The binder covers a patch of strands and adjoining loops on a YopX protein domain-containing protein from Listeria, where aromatic and aliphatic side chains lie beside a polar turn. The binder is a nanobody, numbered sequentially along its chain rather than by an antibody scheme. All structures are computed, and every verdict on binding comes from a predicted score for the interface, not a measurement.

Target sequence: MIRINDLWNREELLIKNGIHFSDGSGVEVEISYYPVPDIKKGHYFSFLDVYKEDQENMTKIDVFKEIKLSNGFYCCVGEGSYGSEGFVAYLDERKNLLWVLYSETSNPFVNIMEECEGIVVAESSANFKIRLDVNKPTSLILK

Starting nanobody: QVQLVESGGGLVQPGRSLRLSCAASGYTGIYYYMAWYRQAPGKQRELVASIHLFLPTEYADSVKGRFTISRDNGKNTVYLQMNSLKPEDTAVYYCNVGLSDYWGQGTQVTVSS

Structure prediction before any mutation:
Amino acid sequence: MIRINDLWNREELLIKNGIHFSDGSGVEVEISYYPVPDIKKGHYFSFLDVYKEDQENMTKIDVFKEIKLSNGFYCCVGEGSYGSEGFVAYLDERKNLLWVLYSETSNPFVNIMEECEGIVVAESSANFKIRLDVNKPTSLILK
Amino acid sequence: QVQLVESGGGLVQPGRSLRLSCAASGYTGIYYYMAWYRQAPGKQRELVASIHLFLPTEYADSVKGRFTISRDNGKNTVYLQMNSLKPEDTAVYYCNVGLSDYWGQGTQVTVSS
Repeated sequence: MIRINDLWNREELLIKNGIHFSDGSGVEVEISYYPVPDIKKGHYFSFLDVYKEDQENMTKIDVFKEIKLSNGFYCCVGEGSYGSEGFVAYLDERKNLLWVLYSETSNPFVNIMEECEGIVVAESSANFKIRLDVNKPTSLILK
Repeated sequence: QVQLVESGGGLVQPGRSLRLSCAASGYTGIYYYMAWYRQAPGKQRELVASIHLFLPTEYADSVKGRFTISRDNGKNTVYLQMNSLKPEDTAVYYCNVGLSDYWGQGTQVTVSS
């Protein structure tokens, strides 16, 4: 059975707006920045259901920046292969994926920093930032 | 390989309580999502309750106020406390982790006078 970590290890993500958790659960998240920046959260989704519906609806990713956090875990940011995609990923101490925020519309995330313990700020090439708690990524807000 | 073992079902009279448990093994990662589903004879499997580390707990309308889902993260175990049981709660109860298609054998709950 294919898992999200298998895709991640192949540098791939499903094209599904939201936070993808390593257990295969997810929550829809839509990031818009025009006319004003906004984040909307939606329904749960299943990795398996999305994958079975269209196994070819994937993007190849490139990491632009990776940082080691104060807790010894990692965050990384980057883009997909289709124009306006961006992602923010949280990895454990062995760099196994814990969750990834993916957006078709955020544009690439090109920078990330740890603002304080467990709180990161990721910068989009579209000139907005998101701030989130790595231990509660659903807390994400525009900054 | 993930293995799910449901337990705690039984035959009870209406108005009584049962507590179900489900142990997930064979996976060393984090389960963010855990849930209970049920399937009565001739019916589709339906969500009863779900719990997520970061998202709101959800209940089917038919069980709100009577059932409570909880979890023990240290043991990868999810529980369902079922109070004020009714004959329409009769079903095989299954747990689910990660919104996967893995299912255990389930545990039978029968509510009959």

At the start, CDR1 meets the turn at target Asp23, CDR2 lies over target Phe21, Val27 and Tyr44, and CDR3 runs past target Ser25 and Ser46. Each trial edits the current lead, initially this starting nanobody.

Trial 1 is Tyr31Val/Asp101Asn. Binder Tyr31 grazes target Asp23, while binder Asp101 rests against target Leu48 and forms a salt bridge with target Lys52. The variant scores about level with the current lead and is not kept. Val31 still brushes the aspartate and Asn101 gives up the salt bridge, suggesting that this charge pair contributes little.

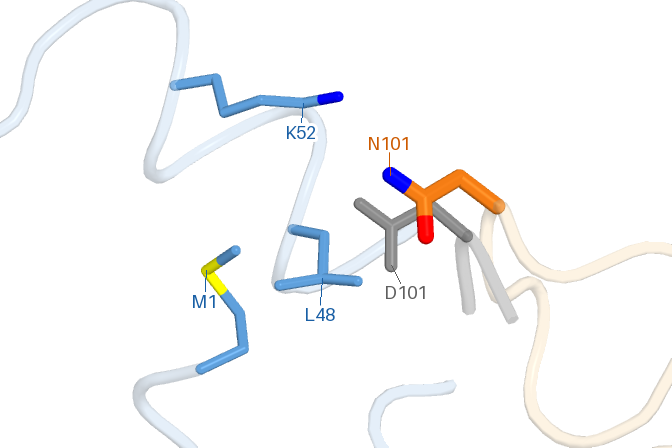
Asp101Asn beside target Met1, Leu48 and Lys52, with the old side chain gray, the new one orange and target residues blue. In every panel, a dashed line is a polar contact in that particular model; the text follows the consensus of the predictions, so the two can differ.

Trial 2 makes Phe54Glu/Gly98Gln. Binder Phe54 lies against target Phe21 and the stretch from Asn135 to Thr138; binder Gly98 shares a backbone hydrogen bond with target Ser25. The modelled interface deteriorates sharply. Glu54 hydrogen-bonds to target Thr138, and Gln98 meets target Asp23 without glycine's backbone bond. Placing a charge against a nonpolar patch is probably costly, though either edit could be responsible.

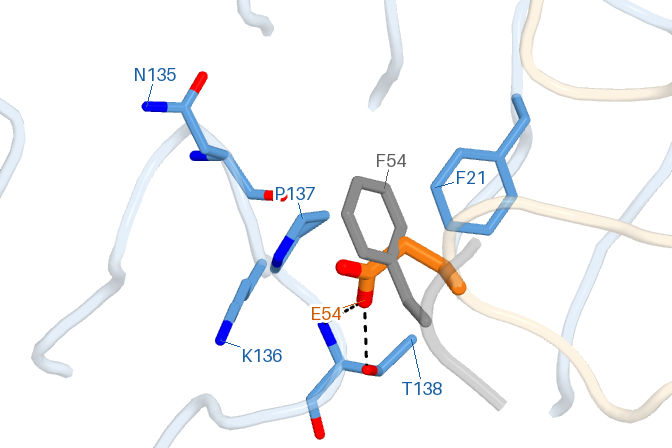
Phe54Glu among target Phe21, Asn135, Lys136, Pro137 and Thr138.

Trial 3, Tyr32Gly/Gly98Tyr, replaces the same glycine along with binder Tyr32, which contacts target Phe21 and hydrogen-bonds to target Asp23 and Leu98. The pair scores far below the current lead. The nanobody adopts a different pose, with Tyr98 against target Ser22 and Gly32 hardly engaged. Removing one ring and adding another may reshape the binding face too much.

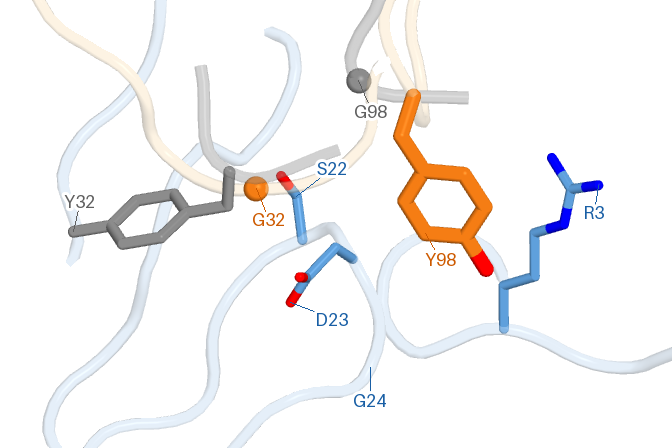
Tyr32Gly/Gly98Tyr near target Arg3, Ser22, Asp23 and Gly24, with the binders superimposed.

Trial 4 tests Ser50Ile, at a binder serine that only skims target Tyr44. The edit is computed to be unfavorable. The pose changes, leaving Ile50 in faint contact with target Asp23, perhaps because the branched side chain fits poorly in the original arrangement.

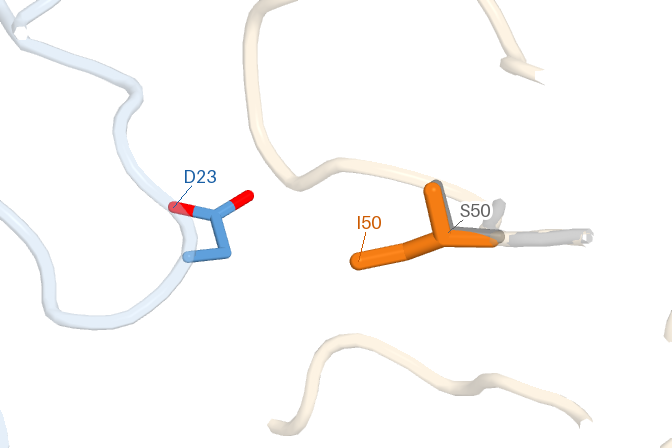
Ser50Ile near target Asp23, with the binders superimposed.

In trial 5, Tyr27Pro removes a binder ring lying loosely beside target Arg3, Ser22 and Asp23. Predicted binding is essentially unchanged, and the current lead stays. Pro27 makes no lasting target contact, so the tyrosine seems to add little at this stage.

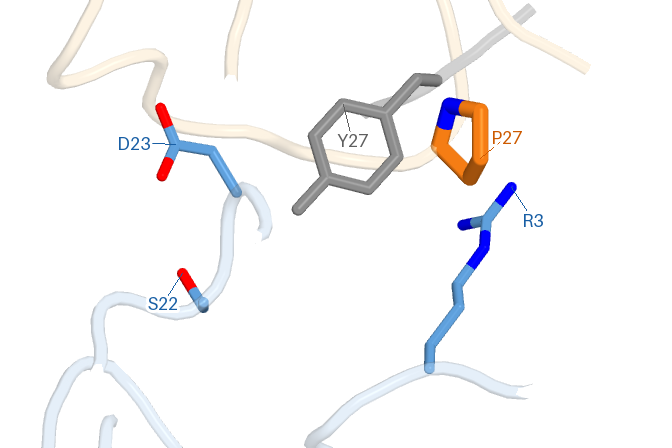
Tyr27Pro beside target Arg3, Ser22 and Asp23.

Trial 6 is Thr28Ser/Tyr32Ser. Binder Thr28 has no stable target partner, whereas binder Tyr32 lies against target Phe21 and Asp23 and bonds to the backbone of target Leu98. The modelled interface improves, and this becomes the current lead. Ser32 keeps the backbone hydrogen bond to target Asp23, while Ser28 remains unengaged. Binder Phe54 trades packing against target Lys136 and Thr138 for Trp99, binder Leu55 reaches target Phe21, and binder Gly98 loses its backbone bond. A smaller residue 32 may let CDR2 settle against the aromatics, although neither edit is tested alone.

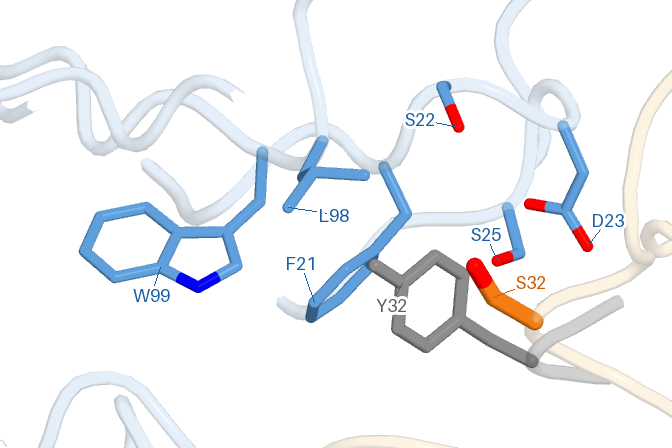
Tyr32Ser with target Phe21, Asp23, Leu98 and Trp99.

Trial 7 makes Asp101Asn/Tyr102Ile. Binder Asp101 still pairs with target Lys52, and binder Tyr102 brushes target Met1. Together the edits are predicted to strengthen binding, and both are carried forward. Neither new residue holds a steady target contact. The salt bridge again looks dispensable, but the contacts do not explain the gain.

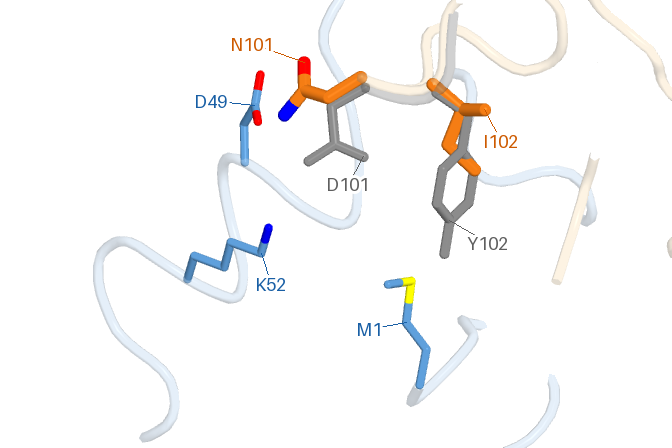
Asp101Asn/Tyr102Ile near target Met1, Asp49 and Lys52.

Trial 8 applies Ser50Ile to the updated lead, where the serine still sits at the edge of target Tyr44. The edit is computed to be strongly unfavorable. Ile50 now presses against that tyrosine, and binder Leu99 gains packing with target Ser46. These added contacts do not account for the drop, though both trials at this position suggest a preference for something small or polar.

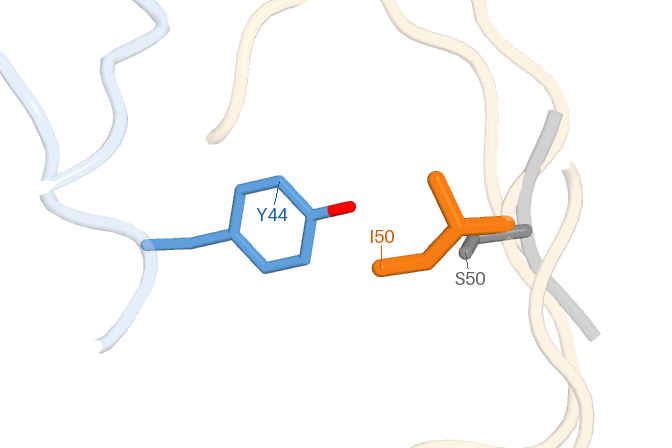
Ser50Ile beside target Tyr44.

Trial 9 is Tyr31Gln/Leu55Phe. Binder Tyr31 rests on target Asp23, and binder Leu55 sits among target Phe21, Val27, Tyr44 and Thr138. The variant scores far below the current lead. It cannot be placed reliably on the target, so its contacts are unknown. Phenylalanine may be too bulky for the leucine's site, but the glutamine could also matter.

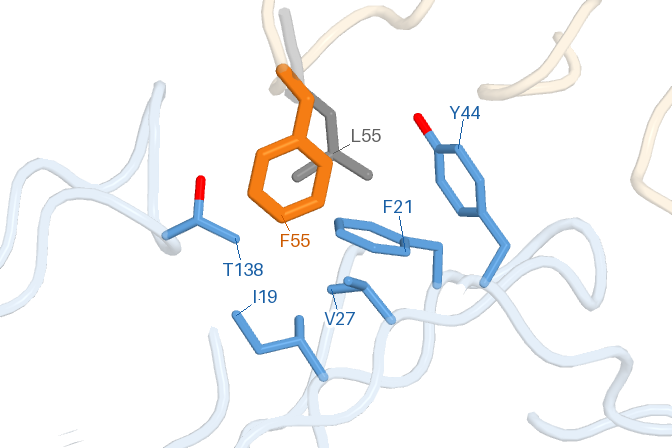
Leu55Phe overlaid on the earlier pose, among target Phe21, Val27, Tyr44 and Thr138.

Trial 10 tries Phe54Trp/Leu99His. Binder Phe54 touches target Phe21, Trp99, Asn135 and Pro137; binder Leu99 lies on target Ser25 and Tyr44, with its backbone bonded to target Ser46. The pair is predicted to weaken binding greatly. No dependable pose emerges. An oversized ring at 54 or a more polar residue at 99 could each disturb the packing.

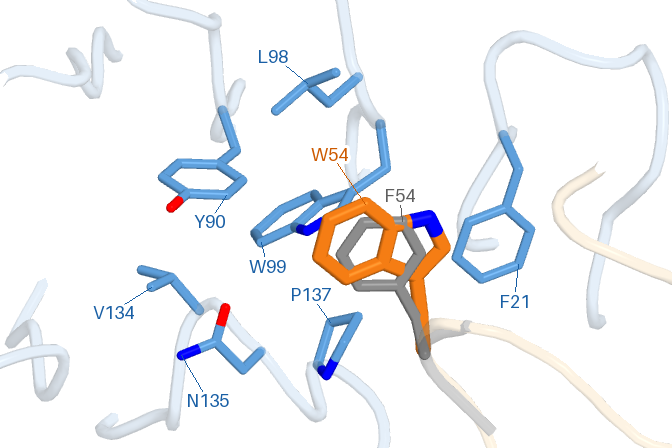
Phe54Trp with target Phe21, Tyr90, Trp99, Asn135 and Pro137.

Trial 11 makes Tyr33Leu/Gly98His. Binder Tyr33 contacts target Ser25 and Tyr44 and bonds through its backbone to target Asp23; binder Gly98 skirts target residues 23 to 25. The modelled interface deteriorates. The pose shifts, both new residues meet target Asp23, and binder Ile30 reaches target Phe73 and Asp92. Binder Ser32 and His52 lose their respective hydrogen bonds to target Asp23 and Ser25, which the new contacts apparently fail to offset.

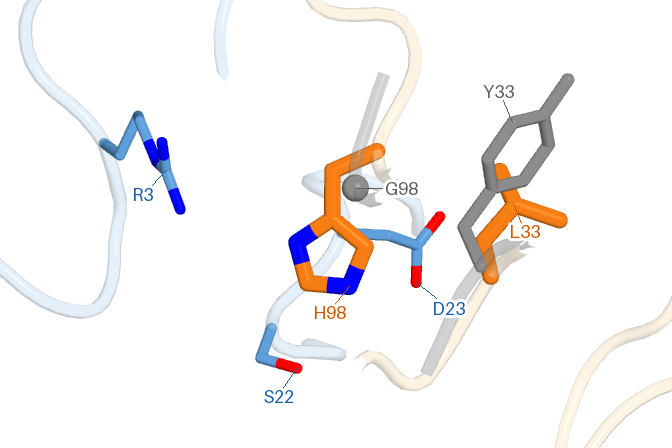
Tyr33Leu/Gly98His near target Arg3, Ser22 and Asp23, with the binders superimposed.

Trial 12 is Ser32Trp/Glu58Asn. Binder Ser32 holds target Asp23 through its backbone, and binder Glu58 only grazes target Tyr44. The combination is computed to be highly unfavorable. Trp32 covers target Phe21, Asp23 and Leu98 and bonds to target Ser22, while Asn58 stays peripheral. Binder Phe54 loses target Trp99, and binder Leu55 loses target Phe21. This undoes the contacts gained in trial 6, supporting the idea that a large residue 32 competes with CDR2.

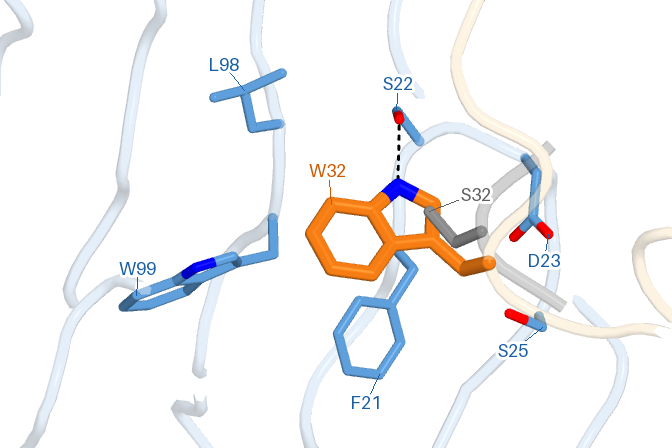
Ser32Trp with target Phe21, Ser22, Asp23, Leu98 and Trp99.

Trial 13, Phe54Trp/Gly98Asn, changes the binder ring beside target Phe21 and Trp99 and the binder glycine bordering the polar turn. It scores far below the current lead. The pose is too uncertain to read contacts from. Tryptophan is common to this trial and trial 10, but every Gly98 replacement also accompanies a decline, so the cause stays unresolved.

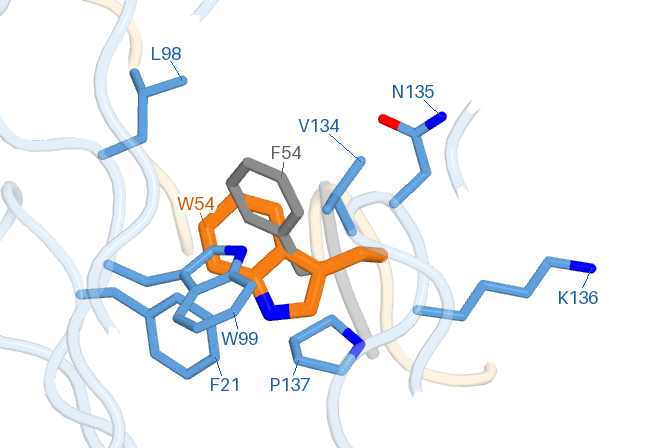
Phe54Trp overlaid on the earlier pose, near target Phe21, Trp99, Asn135 and Pro137.

Trial 14 makes His52Phe/Leu55Phe. Binder His52 touches target Phe21 and hydrogen-bonds to target Ser25, while binder Leu55 occupies the site around target Val27. The modelled interface deteriorates severely. Phe52 spreads across more of the target but cannot make that bond. Binder Phe54 and Phe55 both lack contact with target Phe21, and the former also leaves target Trp99. Crowding within CDR2 plausibly outweighs new hydrogen bonds from binder Tyr27 to the turn.

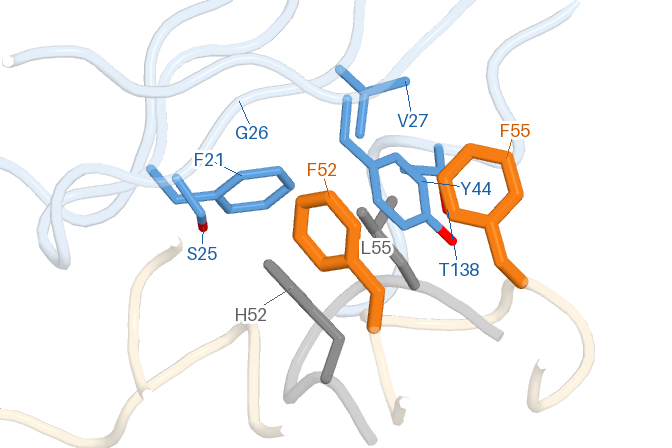
His52Phe/Leu55Phe among target Phe21, Ser25, Val27, Tyr44 and Thr138.

In trial 15, Leu55Ser alone replaces the leucine lying among target Phe21, Val27, Tyr44 and Thr138. It is predicted to weaken binding. Ser55 hydrogen-bonds to target Tyr44, and binder His52 gains contact with that ring, but the leucine's packing is gone. A polar bond seems a poor substitute for covering this largely nonpolar site.

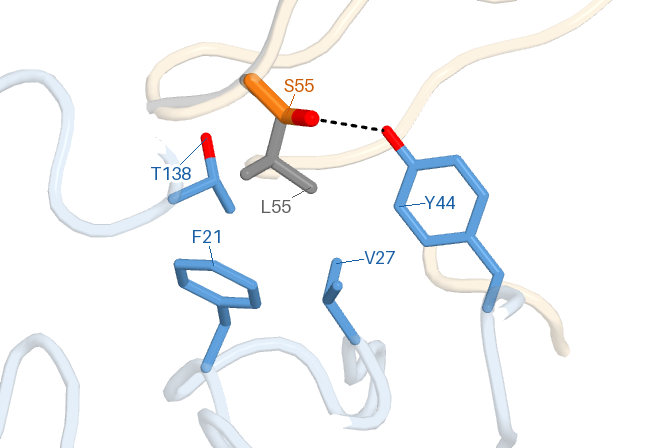
Leu55Ser among target Phe21, Val27, Tyr44 and Thr138.

Trial 16, Tyr31Trp, enlarges the binder ring resting on target Asp23. The edit is computed to be roughly neutral and is not kept. Trp31 lies on the same aspartate, which binder Ser32 now also packs against. The extra ring area appears to offer little.

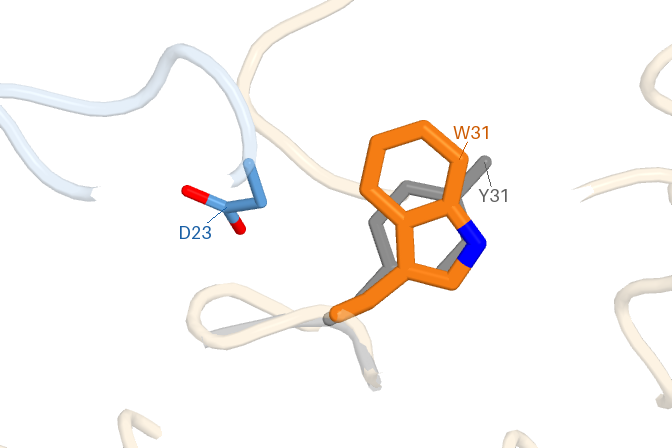
Tyr31Trp beside target Asp23.

Trial 17, Leu55Val, shortens the binder side chain that contacts target Phe21, Val27, Tyr44 and Thr138. The variant scores above the current lead and replaces it. Val55 retains all those partners, and binder His52 gains packing with target Tyr44. Serine also allows that histidine contact, so valine's advantage is probably that it makes room while preserving nonpolar packing.

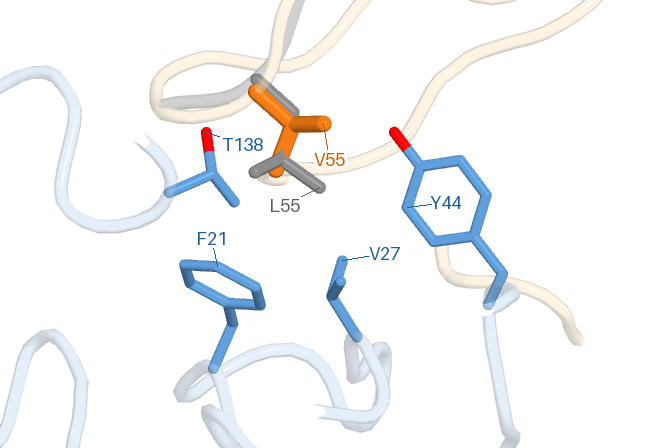
Leu55Val among target Phe21, Val27, Tyr44 and Thr138.

The best design overall carries Thr28Ser/Tyr32Ser/Leu55Val/Asp101Asn/Tyr102Ile. It scores far above the starting nanobody, and its interface is predicted with confidence.

Final sequence: QVQLVESGGGLVQPGRSLRLSCAASGYSGIYSYMAWYRQAPGKQRELVASIHLFVPTEYADSVKGRFTISRDNGKNTVYLQMNSLKPEDTAVYYCNVGLSNIWGQGTQVTVSS

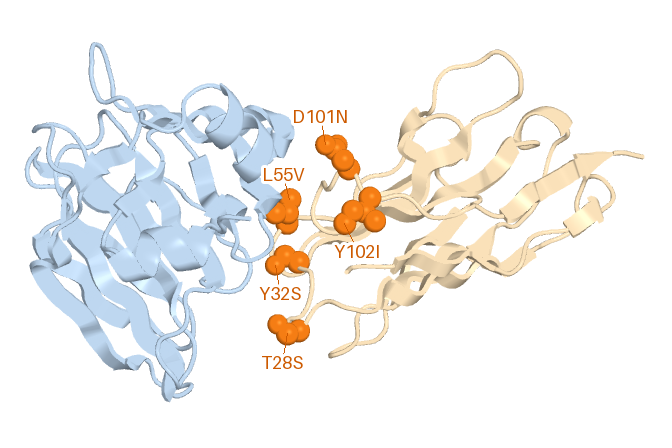
The whole final complex, with the target pale blue, the binder pale orange and side chains that differ from the start as orange spheres.

The predictions favor a binder whose CDR2 fits closely around target Phe21. That means phenylalanine at binder position 54, reaching target Trp99 and Pro137, and a compact nonpolar residue at binder 55, where valine scores above leucine and serine below it. Binder His52 adds both packing and a hydrogen bond to target Ser25. Alongside, the backbones of a small binder Ser32 and of Tyr33 hold target Asp23, while binder Tyr33 and Leu99 cover target Ser25 and Tyr44.

Binder positions 27 and 31 tolerate some change, and the salt bridge from 101 appears unnecessary. The models disfavor isoleucine at binder 50. On the weaker evidence of paired edits, they also argue against replacing binder Gly98, against charge or extra bulk at 54, and against large rings at 32 or phenylalanine at 52 and 55.